Researcher: The target is a polymerase nucleotidyl transferase domain-containing protein, possibly just one domain of it: MSTVRVTYFDKEAVHRALQEYVHALVERHPELEEVVLFGSLVTGTPVPGSDVDLLLILRESDRPFLERIARFLPSRFPVDVDVFPYTRAEIERMTADRNWLVCSALRTGRTLFRRSA

The starting binder is a nanobody: ELQLVESGGGLVQAGGSLTVSCAASGDISNIIFMGWSRQAPGKERELVAEINFFGTTNYADTVKGRFTISRDNAKNTLYLQMNSLKPEDTAMYYCAAETLSSIDILEKHWGQGTQVTVSG

Structure prediction before any mutation:
Amino acid sequence: MSTVRVTYFDKEAVHRALQEYVHALVERHPELEEVVLFGSLVTGTPVPGSDVDLLLILRESDRPFLERIARFLPSRFPVDVDVFPYTRAEIERMTADRNWLVCSALRTGRTLFRRSA
Amino acid sequence: ELQLVESGGGLVQAGGSLTVSCAASGDISNIIFMGWSRQAPGKERELVAEINFFGTTNYADTVKGRFTISRDNAKNTLYLQMNSLKPEDTAMYYCAAETLSSIDILEKHWGQGTQVTVSG
Repeated sequence: MSTVRVTYFDKEAVHRALQEYVHALVERHPELEEVVLFGSLVTGTPVPGSDVDLLLILRESDRPFLERIARFLPSRFPVDVDVFPYTRAEIERMTADRNWLVCSALRTGRTLFRRSA
Repeated sequence: ELQLVESGGGLVQAGGSLTVSCAASGDISNIIFMGWSRQAPGKERELVAEINFFGTTNYADTVKGRFTISRDNAKNTLYLQMNSLKPEDTAMYYCAAETLSSIDILEKHWGQGTQVTVSG
């Protein structure tokens, strides 16, 4: 048996990593207006996939979506994390198109950061 | 373990003000959200206000502009300042905290509640 599944959740490390990561994003990216935590962590439904899901709401961006992911994704994080960096215009269009991911994140998500005007 | 103890409830006249407090002790390092919910007789418990570990706040529409949530990190104490109180604000007010407990869930912890009664 080459696989040892170690279910280890260092809640203090995750808490610290999340706090540090969001603070760094906010400082580095003035276009970042909101950070929304969503997915299984918030809903309490254990599902396969990433452990931390973050909707990153940008005022605007002149970069393609995949390039934005590379800029926002952390280099190290103690659990699986996914980031979804969309502009407000994209979120408006995706909501009108009934995009499942964006609609779910907006309906059930919990705001971690909101930039004051 | 995390313990939450509310205080500051009481009887107040309509139009008056009151502050309720929630002292957090024990395993407080993993708190992501803290907040106040209230439950009036015959009604479901509803969220009133919450604050997260970044200081971002959210309020129920029914209390916006009248209530202010804040936290004193040095004392690990959560406050709810309630101004312009109405009889409709009469309820048991519960402090809550949500912590990381496992990879898939935020664990919710409740205090015992403190009664706020608004007369007139």

Where do they meet?

Modeller: The structures, and every judgement that an edit helps, harms or preserves binding, are computed rather than measured. Numbering is sequential along each chain, with no antibody scheme.

The binder's CDR1 lies against a target helix carrying Lys11, Glu12 and His15. CDR2 spans the later part of that helix and a target strand running from Arg110 to Arg114. CDR3 reaches the target's Phe9, Leu41 and Asp51.

Researcher: Take F54V/N58D/S102D. The binder's Phe54 rests on target Gln19, Val22, His23 and Leu112, its Asn58 hydrogen-bonds to target Arg114, and its Ser102 hardly makes contact. Verdict?

Modeller: Predicted beneficial, so this becomes the parent sequence, the base for further edits. Val54 keeps target Val22 and His23, while the new aspartates form salt bridges with target Arg114 and Lys11. Charge pairing probably helps, though no single edit can be credited.

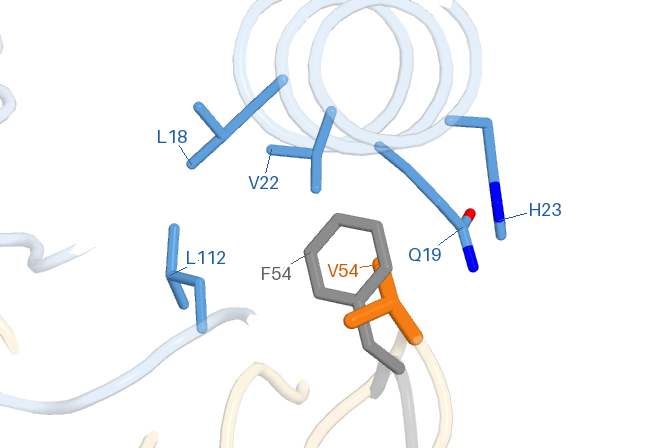
F54V near target Gln19, Val22, His23 and Leu112, with the old side chain gray, the new orange and target residues blue. The close-ups each come from a single predicted structure, whose polar contacts are dashed; some don't hold up in repeat predictions, and the text doesn't count them.

Researcher: Should F53N/L100F/D102A keep, gain or lose binding? Binder Phe53 touches target His15, Leu18 and Gln19, binder Leu100 sits among target Phe9, Val14 and Leu41, and binder Asp102 pairs with target Lys11.

Modeller: Likely to lose a great deal. The design cannot be placed reliably, so its contacts are unknown. Lost packing, crowding or the missing charge could each contribute.

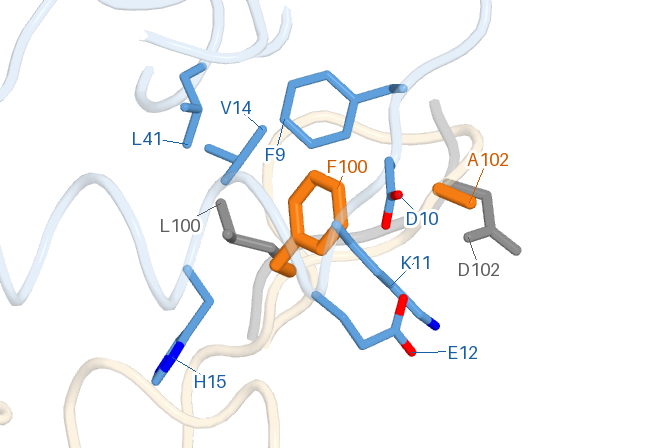
L100F and D102A laid onto the parent's pose, near target Phe9, Lys11, Val14 and Leu41.

Researcher: In CDR3, Asp104 touches target Phe9 and lies near target Asp51, while Ile105 meets target Gly44. Does D104G/I105V make association less stable?

Modeller: No, it is predicted to become more stable, and both edits carry forward. Gly104 only grazes the target, and Val105 retains target Gly44. Removing repulsion between two aspartates is the likely benefit.

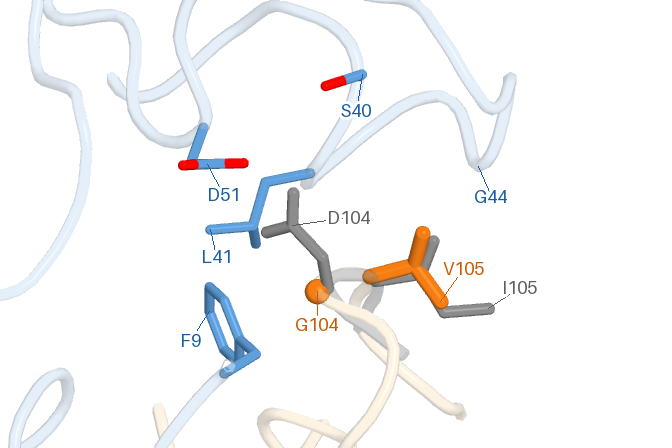
D104G and I105V near target Phe9, Gly44 and Asp51.

Researcher: Is N52Y/V105N bad news for binding? CDR2's Asn52 hydrogen-bonds to the backbone of target Thr111 and Leu112, and CDR3's Val105 touches target Gly44.

Modeller: Yes, the prediction is very bad news. Tyr52 leans on that strand without the hydrogen bonds, while Asn105 still meets target Gly44. A bulky ring probably fits poorly so close to the backbone.

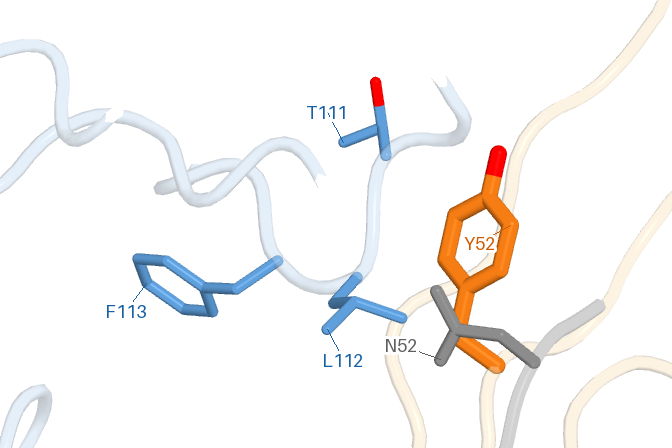
N52Y beside target Thr111, Leu112 and Phe113.

Researcher: If F33D/N52R went in, would the complex be more or less stable? CDR1's Phe33 covers target Arg110 and Leu112, beside the backbone bonds of binder Asn52.

Modeller: Far less stable, as modelled. Asp33 gains a salt bridge with target Arg110, but Arg52 loses those bonds and brings positive charge near target Arg110 and Arg114. Repulsion and lost aromatic packing may outweigh the new pair.

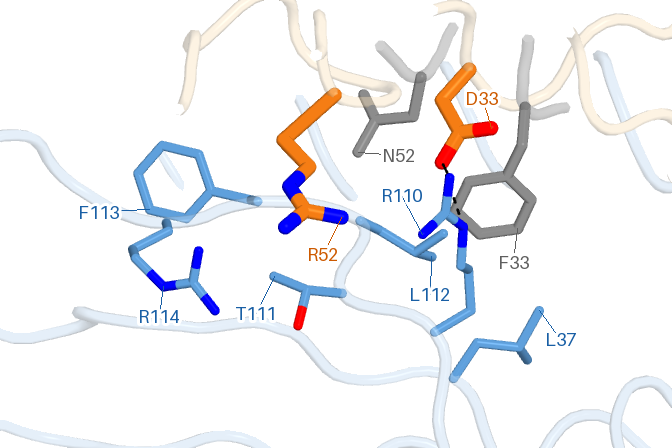
N52R and F33D along the target's Arg110 to Arg114.

Researcher: Binder Asn30 touches target Lys11, and binder Gly104 skims target Phe9, Ser40 and Leu41. Verdict on N30S/G104F?

Modeller: Predicted neutral, so the parent sequence stands. Ser30 keeps target Lys11, and Phe104 reaches a largely hydrophobic target patch including Phe9, Val14, Leu41 and Val79. Packing lost elsewhere, on target His15 and Lys11, may cancel that gain.

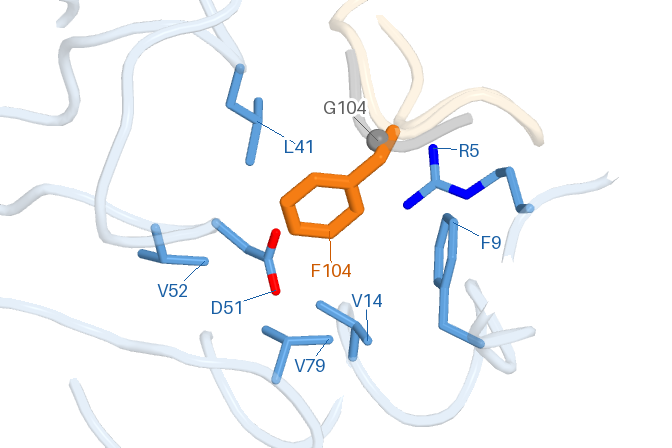
G104F among target Phe9, Val14, Leu41, Asp51, Val52 and Val79.

Researcher: The binder's Asp58 and Asp102 pair with target Arg114 and Lys11, while its Ser101 brushes target Phe9 and Lys11. Is D58N/S101F/D102I expected to keep, gain or lose binding?

Modeller: Likely to lose heavily, with no dependable pose. Removing two salt bridges is a plausible cause, although the added ring could also matter.

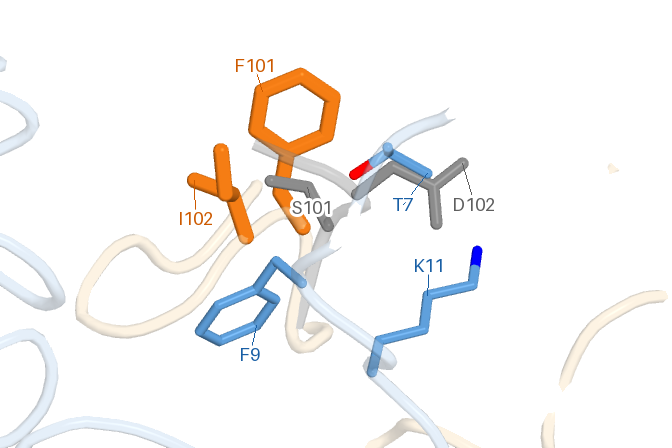
D102I and S101F laid onto the parent's pose, near target Thr7, Phe9 and Lys11.

Researcher: Does N30A/I32F destabilize the association? In CDR1, Asn30 contacts target Lys11 and Ile32 contacts target His15.

Modeller: No, the computed association is more stable, making this the parent sequence. Ala30 stays against target Lys11, while Phe32 extends from target His15 to Leu18 and Leu37. The larger side chain seems to cover hydrophobic surface beyond isoleucine's reach, though the edits are not separated.

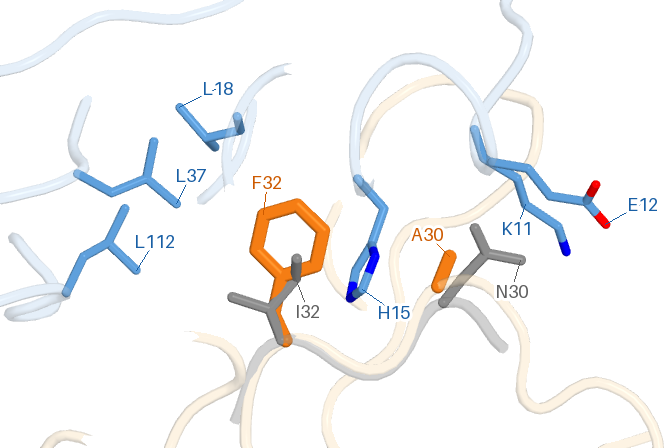
I32F and N30A near target Lys11, His15, Leu18 and Leu37.

Researcher: Binder Phe53 lies on target His15, Leu18, Gln19 and Leu112. Binder Leu106 touches target Leu41 and shares a backbone hydrogen bond with it. Is F53L/L106I bad news?

Modeller: Neither good nor bad in the prediction, and neither edit is kept. Leu53 retains the helix contacts, though not target Leu112, and Ile106 preserves both interactions. Similar hydrophobic side chains appear to do much the same job.

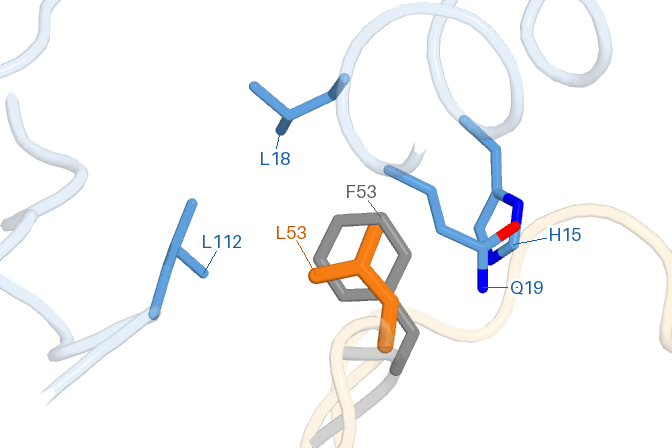
F53L against target His15, Leu18, Gln19 and Leu112.

Researcher: With S29Y/A30Y, would the complex be more or less stable? In CDR1, Ser29 hydrogen-bonds to target Glu12 and Ala30 touches target Lys11.

Modeller: Much less stable, by prediction. Tyr29 loses the bond and scarcely reaches target His15, while Tyr30 lies on target Lys11 and Glu12. Two large rings may suit this charged stretch of helix poorly.

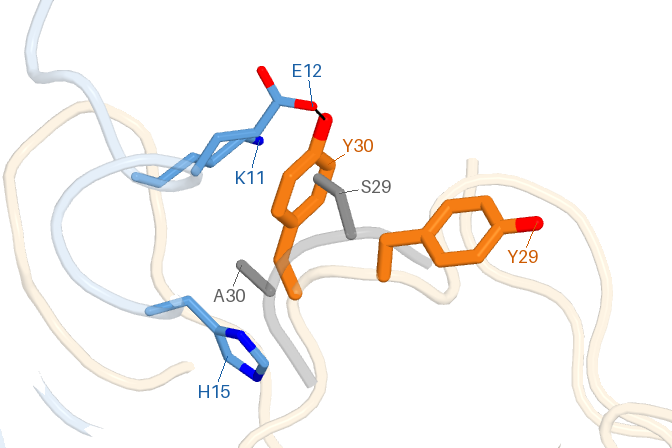
A30Y and S29Y beside target Lys11, Glu12 and His15.

Researcher: Binder Asn52 bonds to the backbone of target Thr111 and Leu112, whereas binder Thr99 has no consistent contact. Verdict on N52S/T99A?

Modeller: Predicted beneficial, and both join the parent sequence. Ser52 keeps the bond to target Leu112, Ala99 makes no lasting contact, and binder Thr56 gains a bond to target Arg114's backbone. A smaller polar residue may let CDR2 settle against the strand, though an indirect effect of T99A is possible.

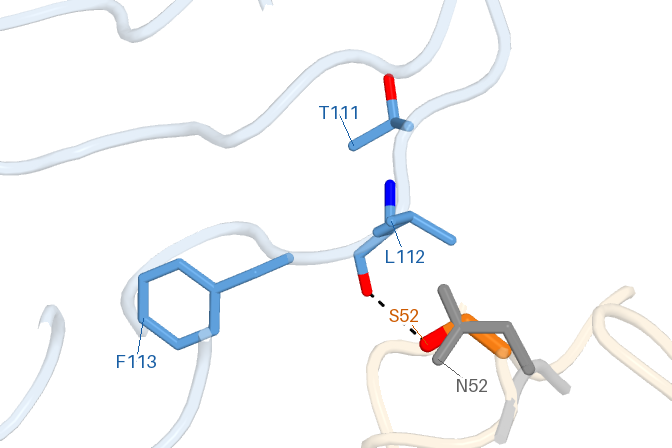
N52S beside target Thr111, Leu112 and Phe113.

Researcher: Should S101F/L106A keep, gain or lose binding? In CDR3, Ser101 grazes target Phe9 and Lys11, and Leu106 holds target Leu41 by both side chain and backbone.

Modeller: Likely to lose a lot. Phe101 adds almost no contact, and Ala106 keeps only the backbone bond. Lost packing on target Leu41 may be responsible, but so may the unaccommodated ring.

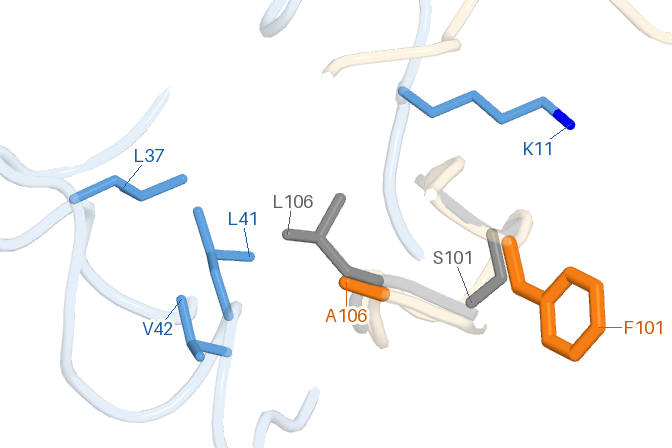
L106A and S101F near target Lys11, Leu37, Leu41 and Val42.

Researcher: Binder Glu98 forms a salt bridge with target Arg110, and binder Gly104 makes only glancing contact. Does E98D/G104L make association less stable?

Modeller: No, modelled stability rises, and this becomes the parent sequence. Asp98 keeps the bridge, and Leu104 meets target Phe9, Asp51 and Val79. Binder Asp102 trades its bridge to target Lys11 for contact with target Tyr8 and a backbone bond with target Phe9. Filling the hydrophobic patch plausibly helps, though either edit could contribute.

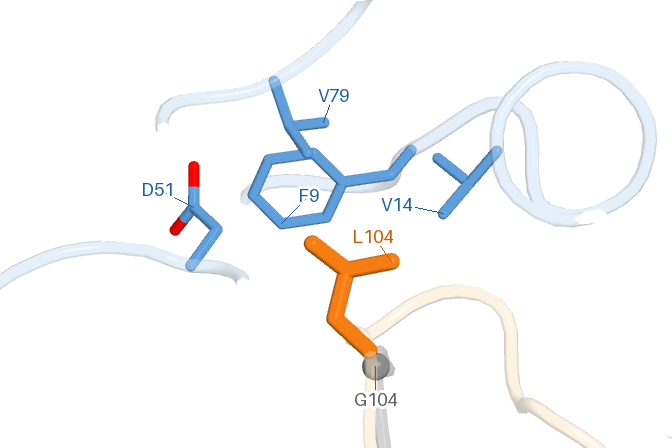
G104L among target Phe9, Val14, Asp51 and Val79.

Researcher: Is F33P/D98Y/L100F bad news? The binder's Phe33 covers target Arg110 to Leu112, its Asp98 pairs with that arginine, and its Leu100 touches target Lys11, Val14 and Leu41.

Modeller: Yes, very bad news for predicted binding, and no trustworthy pose emerges. The acid is gone, proline may distort the backbone, and phenylalanine may crowd the helix, but these causes cannot be separated.

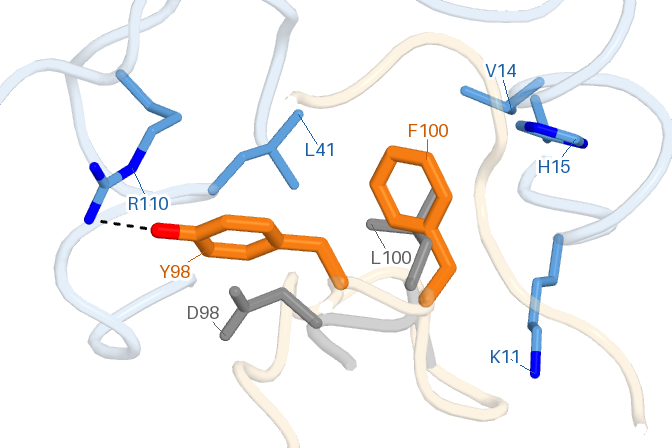
L100F and D98Y with target Lys11, Val14, Leu41 and Arg110.

Researcher: The binder's Asp58 and Asp98 pair with target Arg114 and Arg110. Would D58R/D98T leave the complex more or less stable?

Modeller: It is expected to be far less stable, and its placement is uncertain. Reversing one charge and removing another probably spoils the match to this positively charged strand.

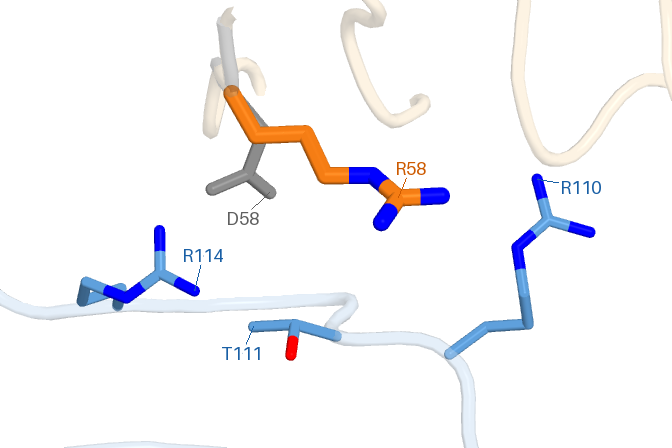
D58R laid onto the parent's pose, near target Arg110, Thr111 and Arg114.

Researcher: Binder Ser29 touches target Glu12, and binder Leu100 nestles among target Lys11, Val14 and Leu41. Verdict on S29L/L100D?

Modeller: Strongly detrimental in the prediction, with no reliable arrangement to inspect. Burying a carboxylate among hydrophobic side chains is generally costly, which makes L100D the likelier cause.

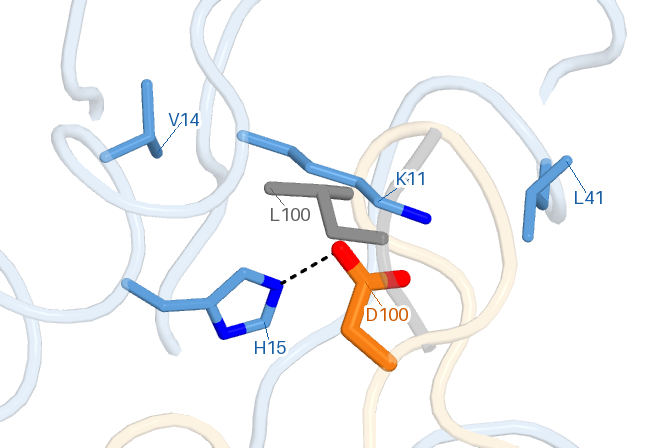
L100D near target Lys11, Val14, His15 and Leu41.

Researcher: Is F32Y/L104H expected to keep, gain or lose binding? Binder Phe32 contacts target His15, Leu18 and Leu37, and binder Leu104 contacts target Phe9, Asp51 and Val79.

Modeller: Likely to lose binding. Tyr32 has the same partners, but His104 retains only target Phe9, and binder Ile31 loses its backbone bond to target His15. Added polarity may be unwelcome at either position.

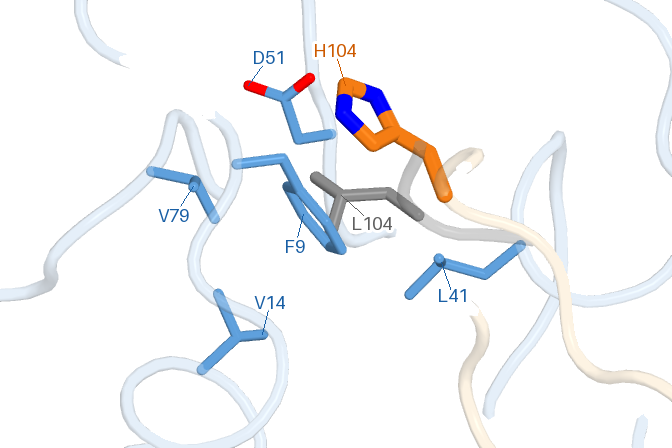
L104H near target Phe9, Asp51 and Val79.

Researcher: Does D102G/L104F destabilize the association? Binder Asp102 touches target Tyr8 and bonds to target Phe9's backbone, while binder Leu104 lies on target Phe9, Asp51 and Val79.

Modeller: Yes, computed stability falls sharply. The pose shifts: Gly102 bonds to target His15, Phe104 meets target Val14, Leu37, Leu41 and Val52, and binder Asp27 loses its salt bridge with target Lys11. Since Phe104 is tolerated in N30S/G104F, glycine's flexibility, alone or with the ring, may unseat the loop.

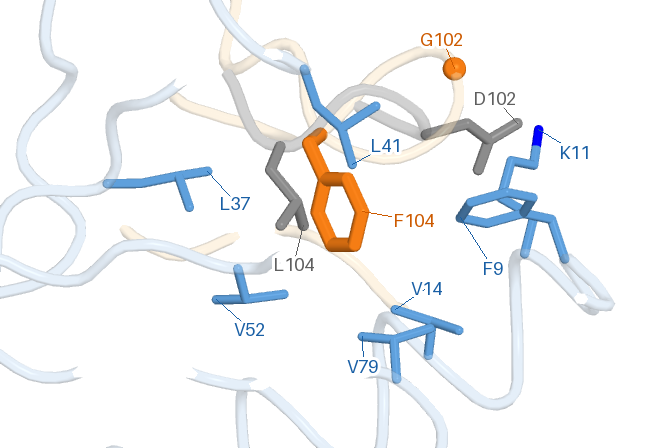
L104F and D102G, with the parent laid onto the new pose, near target Val14, Leu37, Leu41 and Val52.

Researcher: Which design is best overall?

Modeller: The one combining N30A/I32F/N52S/F54V/N58D/E98D/T99A/S102D/D104L/I105V. It is predicted to bind far better than the start, with a confidently modelled interface: ELQLVESGGGLVQAGGSLTVSCAASGDISAIFFMGWSRQAPGKERELVAEISFVGTTDYADTVKGRFTISRDNAKNTLYLQMNSLKPEDTAMYYCAADALSDILVLEKHWGQGTQVTVSG

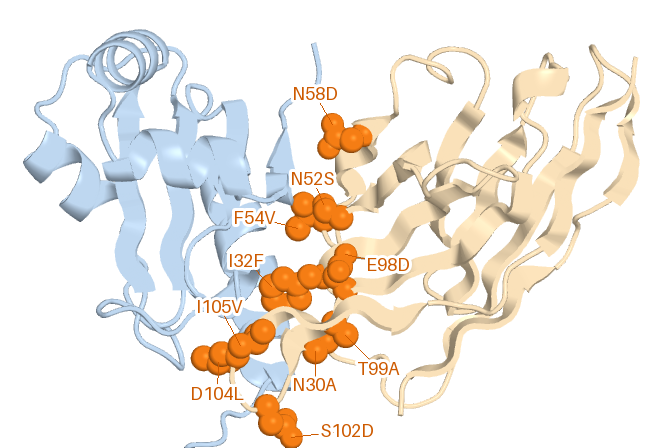
The final complex, with the target pale blue, the binder pale orange and side chains that differ from the start as orange spheres.

Researcher: What does this target want from a binder?

Modeller: Because the edits come in groups, each preference is an inference. Along the target strand, the predictions favor acids at binder positions 50, 58 and 98, facing target Arg110 and Arg114. They also favor small hydrogen-bonding residues, such as binder Ser52 and Thr56, against its backbone, with binder Phe33 alongside.

Against the helix, they favor hydrophobic binder residues: phenylalanine at 32, phenylalanine or leucine at 53, and valine at 54. In CDR3, they favor aspartate at 102, leucines at 100 and 104, and leucine or isoleucine at 106, together covering the surface around target Phe9, Val14 and Leu41.

In the binder, they argue against positive charge at 52 or 58, large rings at 29, 30, 52, 100 or 101, charged or polar residues at 100 or 104, and giving up the side chains at 102 or 106.